# Side-chain edits in a nanobody against Rpo4

Our target was the archaeal DNA-directed RNA polymerase subunit Rpo4.

Target sequence: MILNKKPVTLAEAREIVEKLDEAEELKHYFKRFTKLTLEQATKLKEELQNLNNAKLKEEHIVKIVDFLPKEREELNLITADANLSEEEANAILEIVKKY

Starting nanobody, numbered sequentially like the target: AVQLQASGGGFVQPGGSLRLSCAASGFGESPLWIGWFRQAPGKEREFVSAIDDSDGRTYYADSVKGRFTISRDNSKNTVYLQMNSLRAEDTATYYCARLLIIYLNLGGPTPLFLVWGQGTQVTVSS

Predicted starting complex, target first:
């Protein structure tokens, strides 16, 4: 199935959903759950990518942008399978805190 | 307004061919997939084939590999499903959809179906 290919952030999805004519429940979902503007989400995604950390997969980056983990515990929910060191986790958290 | 129109269905004998079309409008340059799905009476809708709108990569369900080909007209938002060597089990209503992949509630990747087209009936019978 194609489910593992090219997930988008909630901010990206919201932009597309807002153009739909009759999708009020989808629009309400994305209004409720999208935390960042498209500009912010794009910038955050780029900063996370620029870490060049091979342990961070696209799945992790998209979920970090969507969820905005503020603490190590929240980041661990997203990245448990990546085995991030303390230094690597702190670098991510410092970037996220700016948002 | 965003619309999808699926067409090209019909009656065909086993071993025959049909070409389905899915014409879409209103989605510009978005990072979307176009997929074909089918539903036989009393069964759940199942995946048939999809094409990535951005790079043109194609995907097929195992049950249709080698018999069905999905393609896209780059100058139009139109996707085609060429169905060859049709079998009785291919009988279904065929739907096309535009979709995104997102993550819900920190879960796995989930298809978000933005628009479903009207179905087109394909009947394969001797």

Every structure and outcome here was predicted, and none came from a binding measurement.

## 1. P111->F

We began in the nanobody's CDR3 with P111->F, at a proline that had no lasting contact with the target. Predicted binding was weaker, and the variant could not be placed reliably. The rigid proline may have been shaping the loop. The starting design remained the template, our best so far and the base for the next edit.

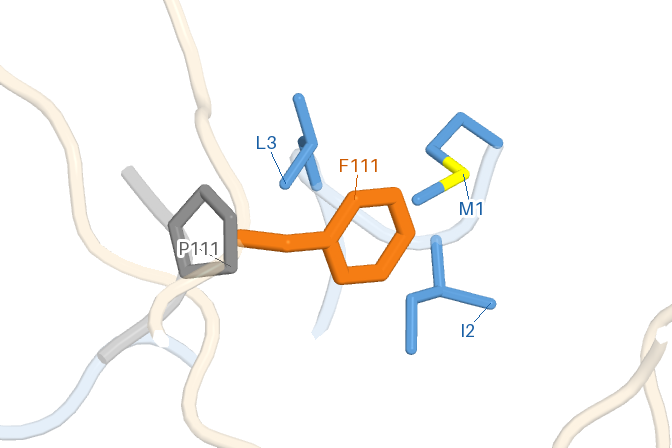
P111->F laid onto the template's pose near target M1, I2 and L3, with the old side chain gray, the new one orange and target residues blue. In every panel, a dashed line is a polar contact in that particular model; the text counts only contacts that most of the models share.

## 2. L100->I

Next came L100->I, at a CDR3 leucine resting against target V8, A13 and I16. The edit was predicted to be deleterious and was dropped. No dependable pose emerged. Isoleucine is just as large but branches closer to the backbone, so shape probably mattered here.

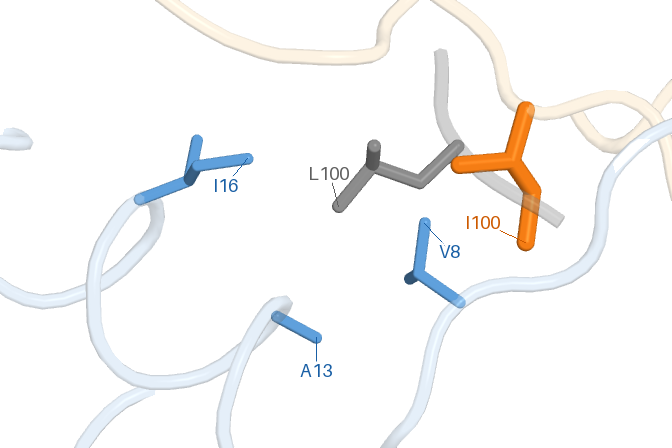
L100->I overlaid on the template's pose, beside target V8, A13 and I16.

## 3. F113->P

F113->P replaced a CDR3 phenylalanine that lacked a consistent target partner. Predicted affinity was higher, and this variant became the template. The proline only grazed target L26, while binder L32 and F47 lost their contacts with target I16 and M1, respectively. The contacts did not explain the gain; perhaps proline steadied a useful loop conformation.

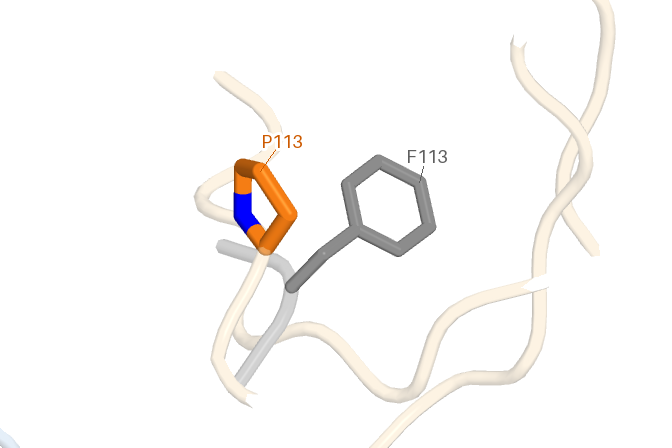
F113->P, with no target residue near enough to be drawn.

## 4. I101->M and Y103->M

This step paired I101->M with Y103->M in CDR3. I101 lay against target K6 and P7 and shared a backbone hydrogen bond with V8, while Y103 met target P7, E59, V62 and K63. The pair was far inferior by the score and was discarded. The binding geometry became uncertain. Flexible methionines may have fitted less snugly, though neither edit could be blamed alone.

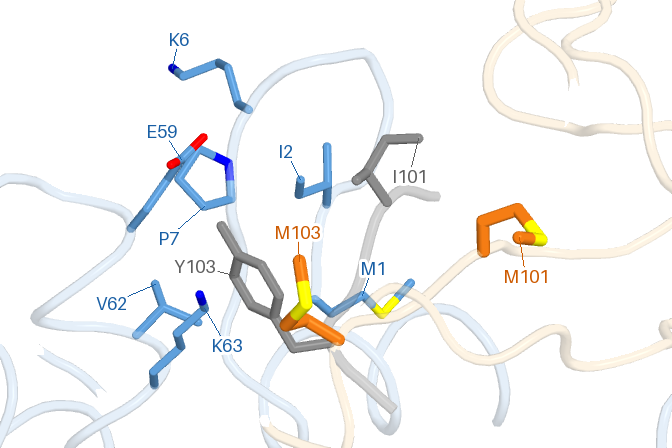
I101->M and Y103->M, with target residues including K6, P7, E59, V62 and K63.

## 5. I102->W and L104->V

The neighbouring edits I102->W and L104->V changed residues that touched target F30 and Y29, respectively. Predicted binding was much weaker, so the template stood. The variant had no convincing placement. Enlarging one side chain while shortening the other may have spoiled the fit to these aromatic helix residues, but the effects could not be separated.

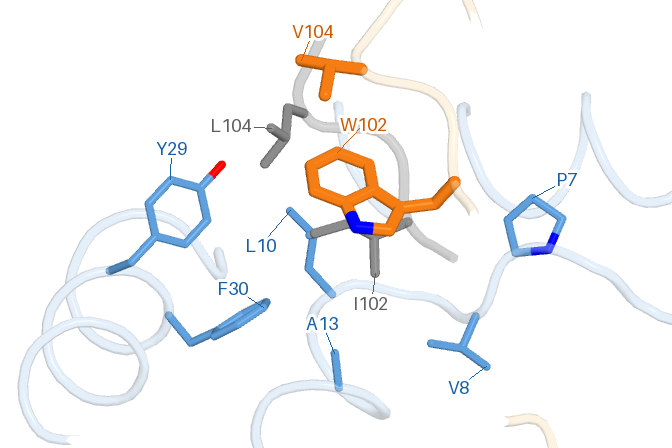
I102->W and L104->V laid onto the template's pose, near target L10, Y29 and F30.

## 6. I101->W

With I101->W, we returned to the isoleucine beside target K6 and P7. The edit was expected to enhance affinity, and it joined P113 in the template. Tryptophan retained the P7 contact and the backbone hydrogen bond to target V8, and binder P109 now reached P7 too. A broad aromatic face often sits well against proline, which plausibly helped.

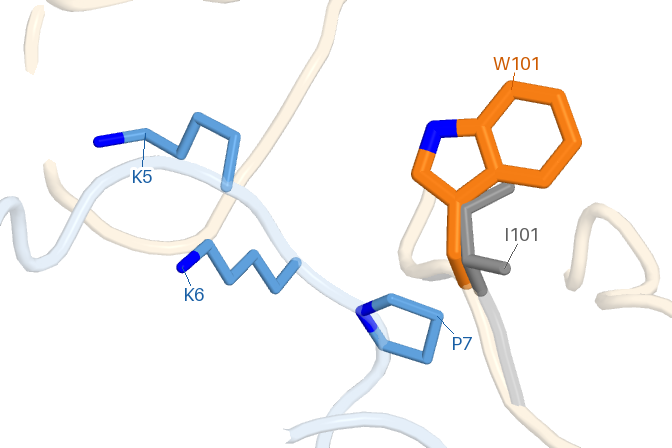
I101->W beside target K5, K6 and P7.

## 7. W101->N

W101->N then put a small amide where tryptophan had covered target P7. Predicted affinity was far lower, and tryptophan stayed. Yet asparagine kept the V8 bond, touched target L3 and P7, and hydrogen-bonded to the K5 backbone. Binder W33, F47 and Y59 also gained contacts. Apparently these additions could not replace a large nonpolar surface.

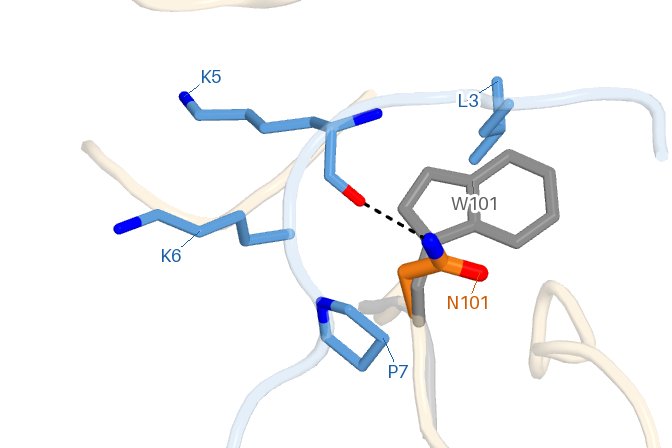
W101->N among target L3, K5, K6 and P7.

## 8. G107->E

G107->E added an acidic side chain to a CDR3 glycine whose backbone hydrogen-bonded to target K63. It was predicted to be neutral and was not adopted. Glutamate merely brushed K63, and binder Y59 gained a hydrogen bond to target K5. No salt bridge appeared at position 107, so the opposite charges seemingly offered little.

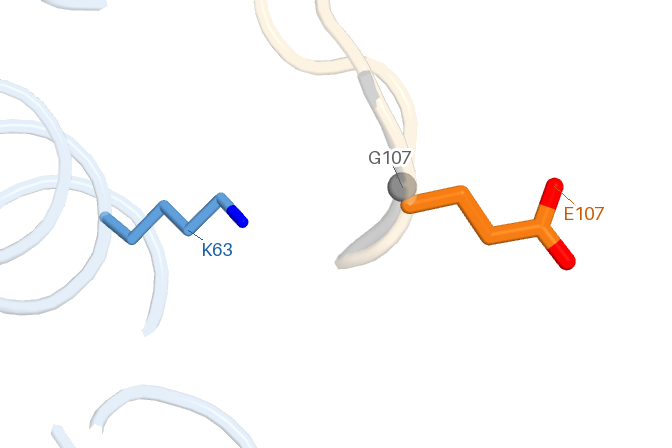
G107->E next to target K63.

## 9. D55->H and L100->V

Here D55->H in CDR2 accompanied L100->V. D55 had no persistent contact in this template, whereas L100 touched target V8, A13 and I16. Together they were expected to reduce affinity, and both were set aside. Histidine skimmed target K6, and valine kept only V8. Lost reach toward the helix would fit the preference for leucine in step 2, although histidine may have contributed.

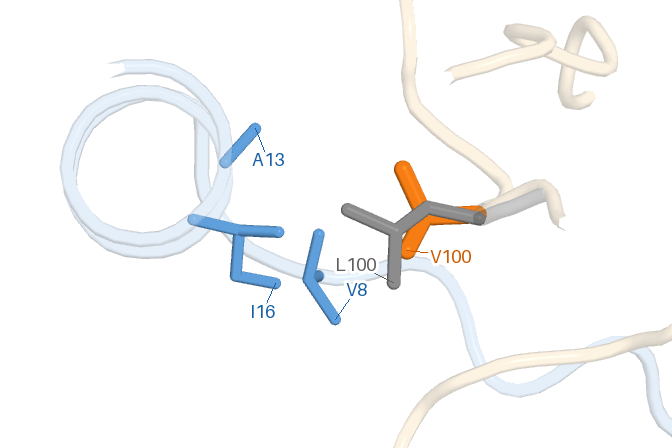
L100->V with target V8, A13 and I16.

## 10. G107->A and P113->N

G107->A and P113->N altered the glycine bonded to target K63 and the proline at the edge of target L26. This variant was predicted to bind far more weakly and went no further. Its pose was unresolved. Since position 107 had tolerated glutamate, losing the proline's constraint seemed the likelier cause, though this step did not isolate it.

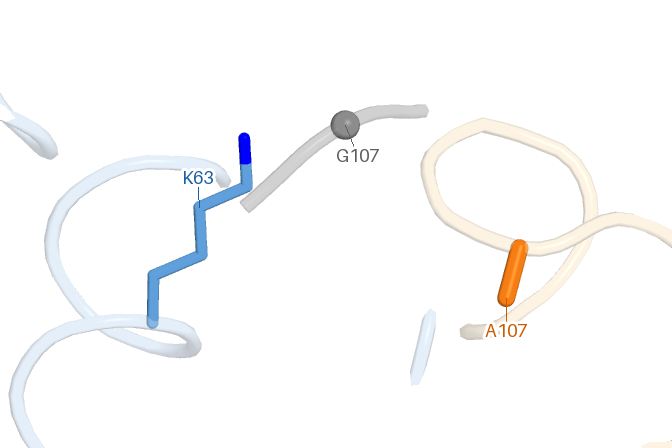
G107->A superimposed on the template's pose, beside target K63.

## 11. I102->L

I102->L moved a methyl branch in the side chain touching target L10 and F30. Predicted affinity was essentially unchanged, and the template kept isoleucine. Leucine held on to F30 alone, suggesting some latitude here for an aliphatic residue of the same size.

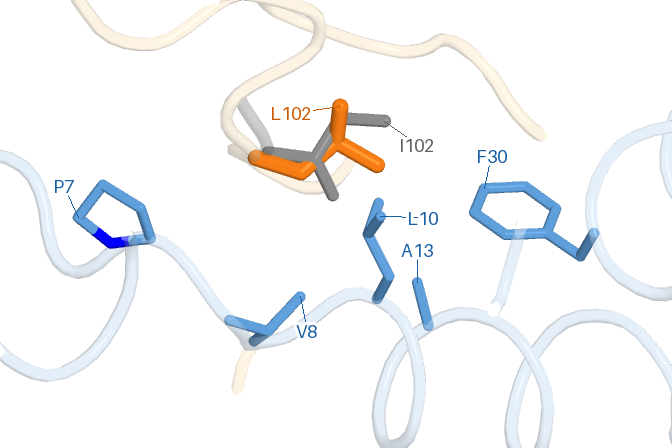
I102->L amid target P7, V8, L10, A13 and F30.

## 12. Y103->W

Y103->W enlarged the ring nestled among target P7, E59, V62, K63 and F67. The edit was predicted to be strongly deleterious, and tyrosine remained. Tryptophan kept those partners and added target L3, but binder G107 lost its backbone hydrogen bond to K63. The bigger ring may have pushed the neighbouring loop out of position.

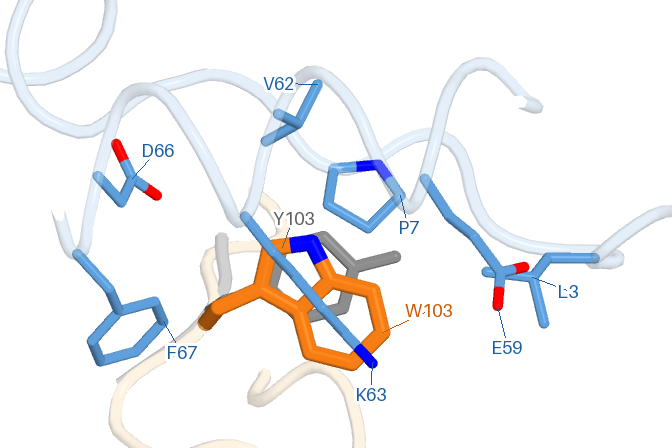
Y103->W with target residues including P7, E59, V62, K63 and F67.

## 13. P109->L

Further along CDR3, P109->L replaced a proline that leaned on target P7. By the score, the variant was far inferior, and the template held. Leucine contacted target K5 and P7, while binder L114 lost touch with target L20. That distant loss suggested that proline had been organizing the loop.

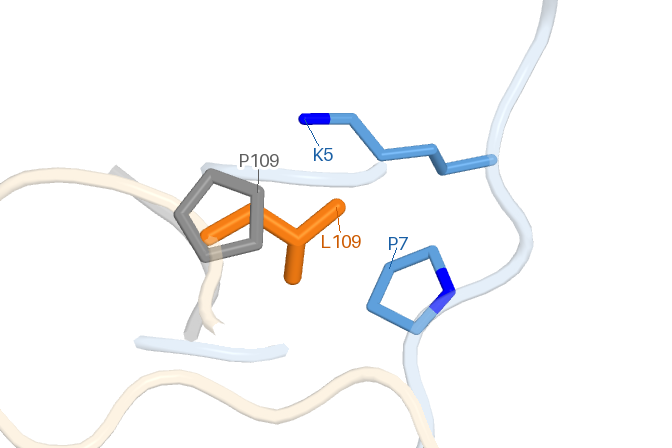
P109->L alongside target K5 and P7.

## 14. I102->L and L104->H

I102->L returned, now with L104->H. In the template, I102 touched target L10 and F30, and L104 touched target Y29. The pair was expected to reduce affinity sharply and was rejected. No trustworthy complex was obtained. Because I102->L alone had been neutral, histidine was the likely cause, perhaps being too polar or the wrong shape beside Y29.

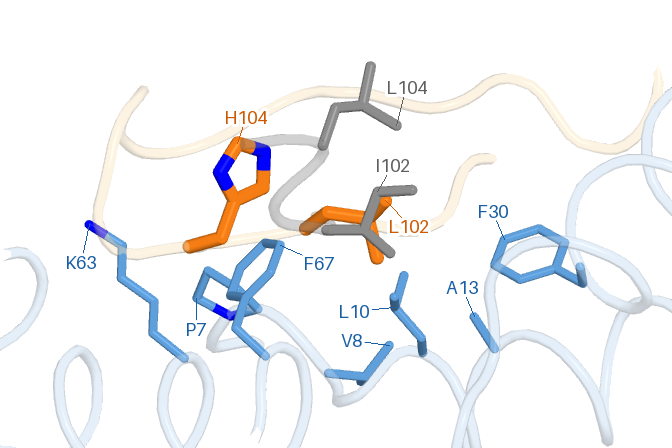
I102->L and L104->H laid onto the template's pose, with target residues including L10, F30, K63 and F67.

## 15. P113->W

P113->W put a bulky aromatic where proline had lightly touched target L26. Predicted affinity was much lower, so proline was retained. The nanobody could not be positioned with confidence. Phenylalanine had also fared worse here, as had asparagine within a pair, consistent with a need for a compact, constrained residue.

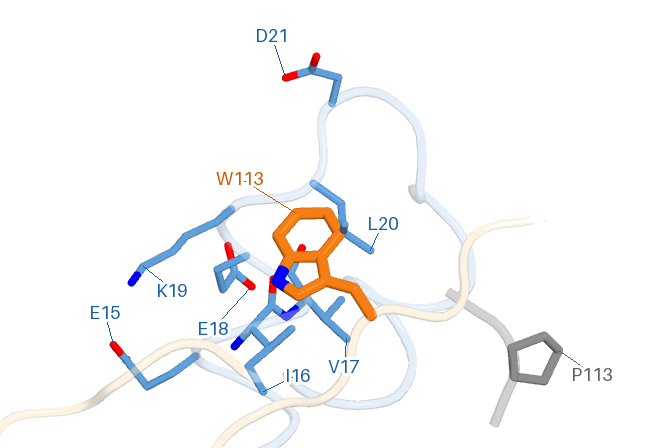
P113->W overlaid on the template's pose, near target residues E15 through D21.

## 16. P31->I

Over in CDR1, P31->I changed a proline lying against target V8 and I16. Predicted binding was about as strong as before, and the edit was not carried forward. Isoleucine met the same partners, and binder Y59 gained a hydrogen bond to target K5. This proline apparently supplied nonpolar surface that another residue could match.

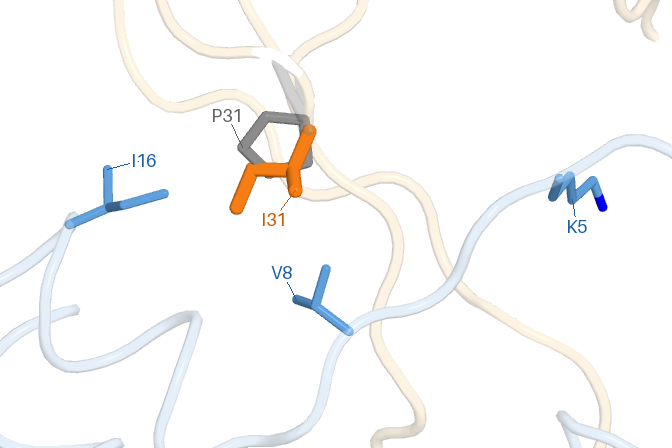
P31->I near target K5, V8 and I16.

## 17. D53->E and R57->S

In CDR2, D53->E came with R57->S. D53 had no stable target contact, and R57 only skirted target N4. The pair was predicted to be beneficial, and both entered the template. Glutamate still had no regular partner, serine grazed target K6, and binder I102 lost target F30. These contacts did not account for the gain. Removing a positive charge near target K5 and K6 may have helped, but neither edit was tested alone.

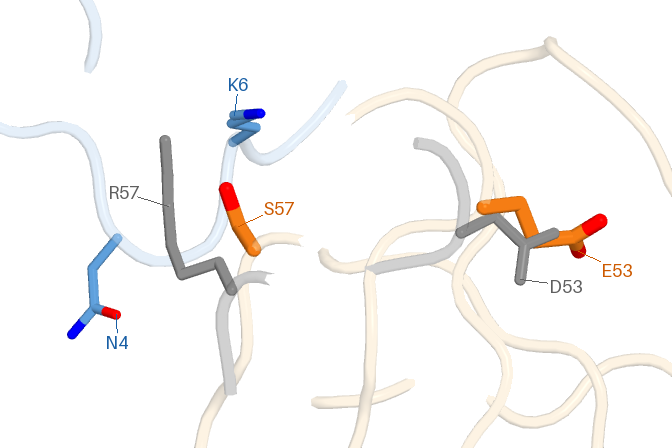
D53->E and R57->S with target N4 and K6.

## 18. W101->D

W101->D introduced an acid where tryptophan lay across target K5 and P7. Predicted binding was far weaker, and the template was unchanged. Aspartate kept the backbone bond to V8 and hydrogen-bonded to target N4, but left K5 and P7. Binder W33 and Y59 also lost K5, with Y59 shifting to target L3, and binder I102 traded target L10 for F30. As with asparagine, a small polar group seemed a poor substitute for the ring.

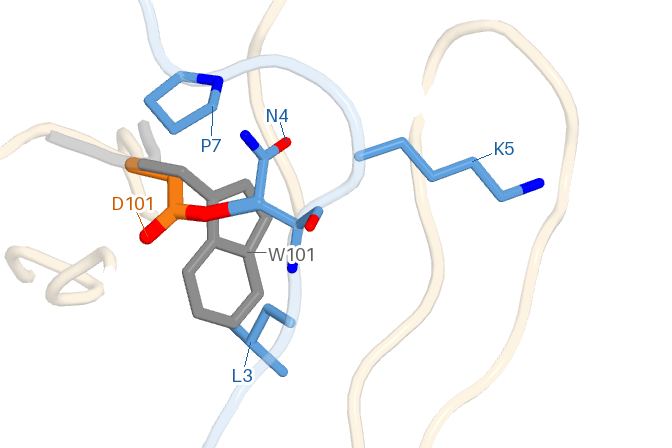
W101->D among target L3, N4, K5 and P7.

## What the predictions favored

The best design came from step 17 and carried D53->E, R57->S, I101->W and F113->P. Its predicted affinity was far higher than that of the start, and its interface was modelled with confidence.

Final nanobody: AVQLQASGGGFVQPGGSLRLSCAASGFGESPLWIGWFRQAPGKEREFVSAIDESDGSTYYADSVKGRFTISRDNSKNTVYLQMNSLRAEDTATYYCARLLWIYLNLGGPTPLPLVWGQGTQVTVSS

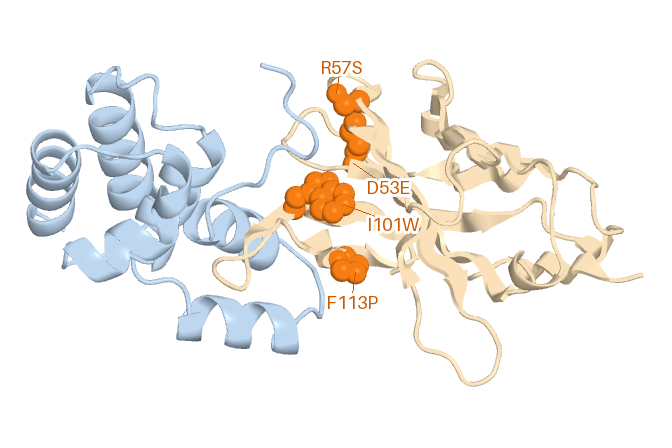
The whole final complex, with the target pale blue, the binder pale orange and side chains that differ from the start as orange spheres.

The predictions favored an interface carried by a largely nonpolar CDR3. Leucine suited position 100, against target A13 and I16. Tryptophan suited 101, covering target K5 and P7 while its backbone paired with V8, and tyrosine suited 103, between target P7, E59, V62 and K63. Position 102 accepted isoleucine or leucine, and leucine seemed preferable at 104. Binder L106, L112 and L114, never varied, added hydrophobic contacts, and the backbones of L106 and G107 bonded to target K63.

Around that core, the predictions favored prolines at 109, 111 and 113, probably for loop shape, and accepted either nonpolar residue tried at 31. They also leaned toward an acidic CDR2, where binder D52 and D55 formed salt bridges with target K6.

They disfavored small polar residues at 101, branching near the backbone at 100, a larger ring at 103 and replacement of those CDR3 prolines. Extra contacts alone were a poor guide, since several variants gained them and were still predicted to bind far more weakly.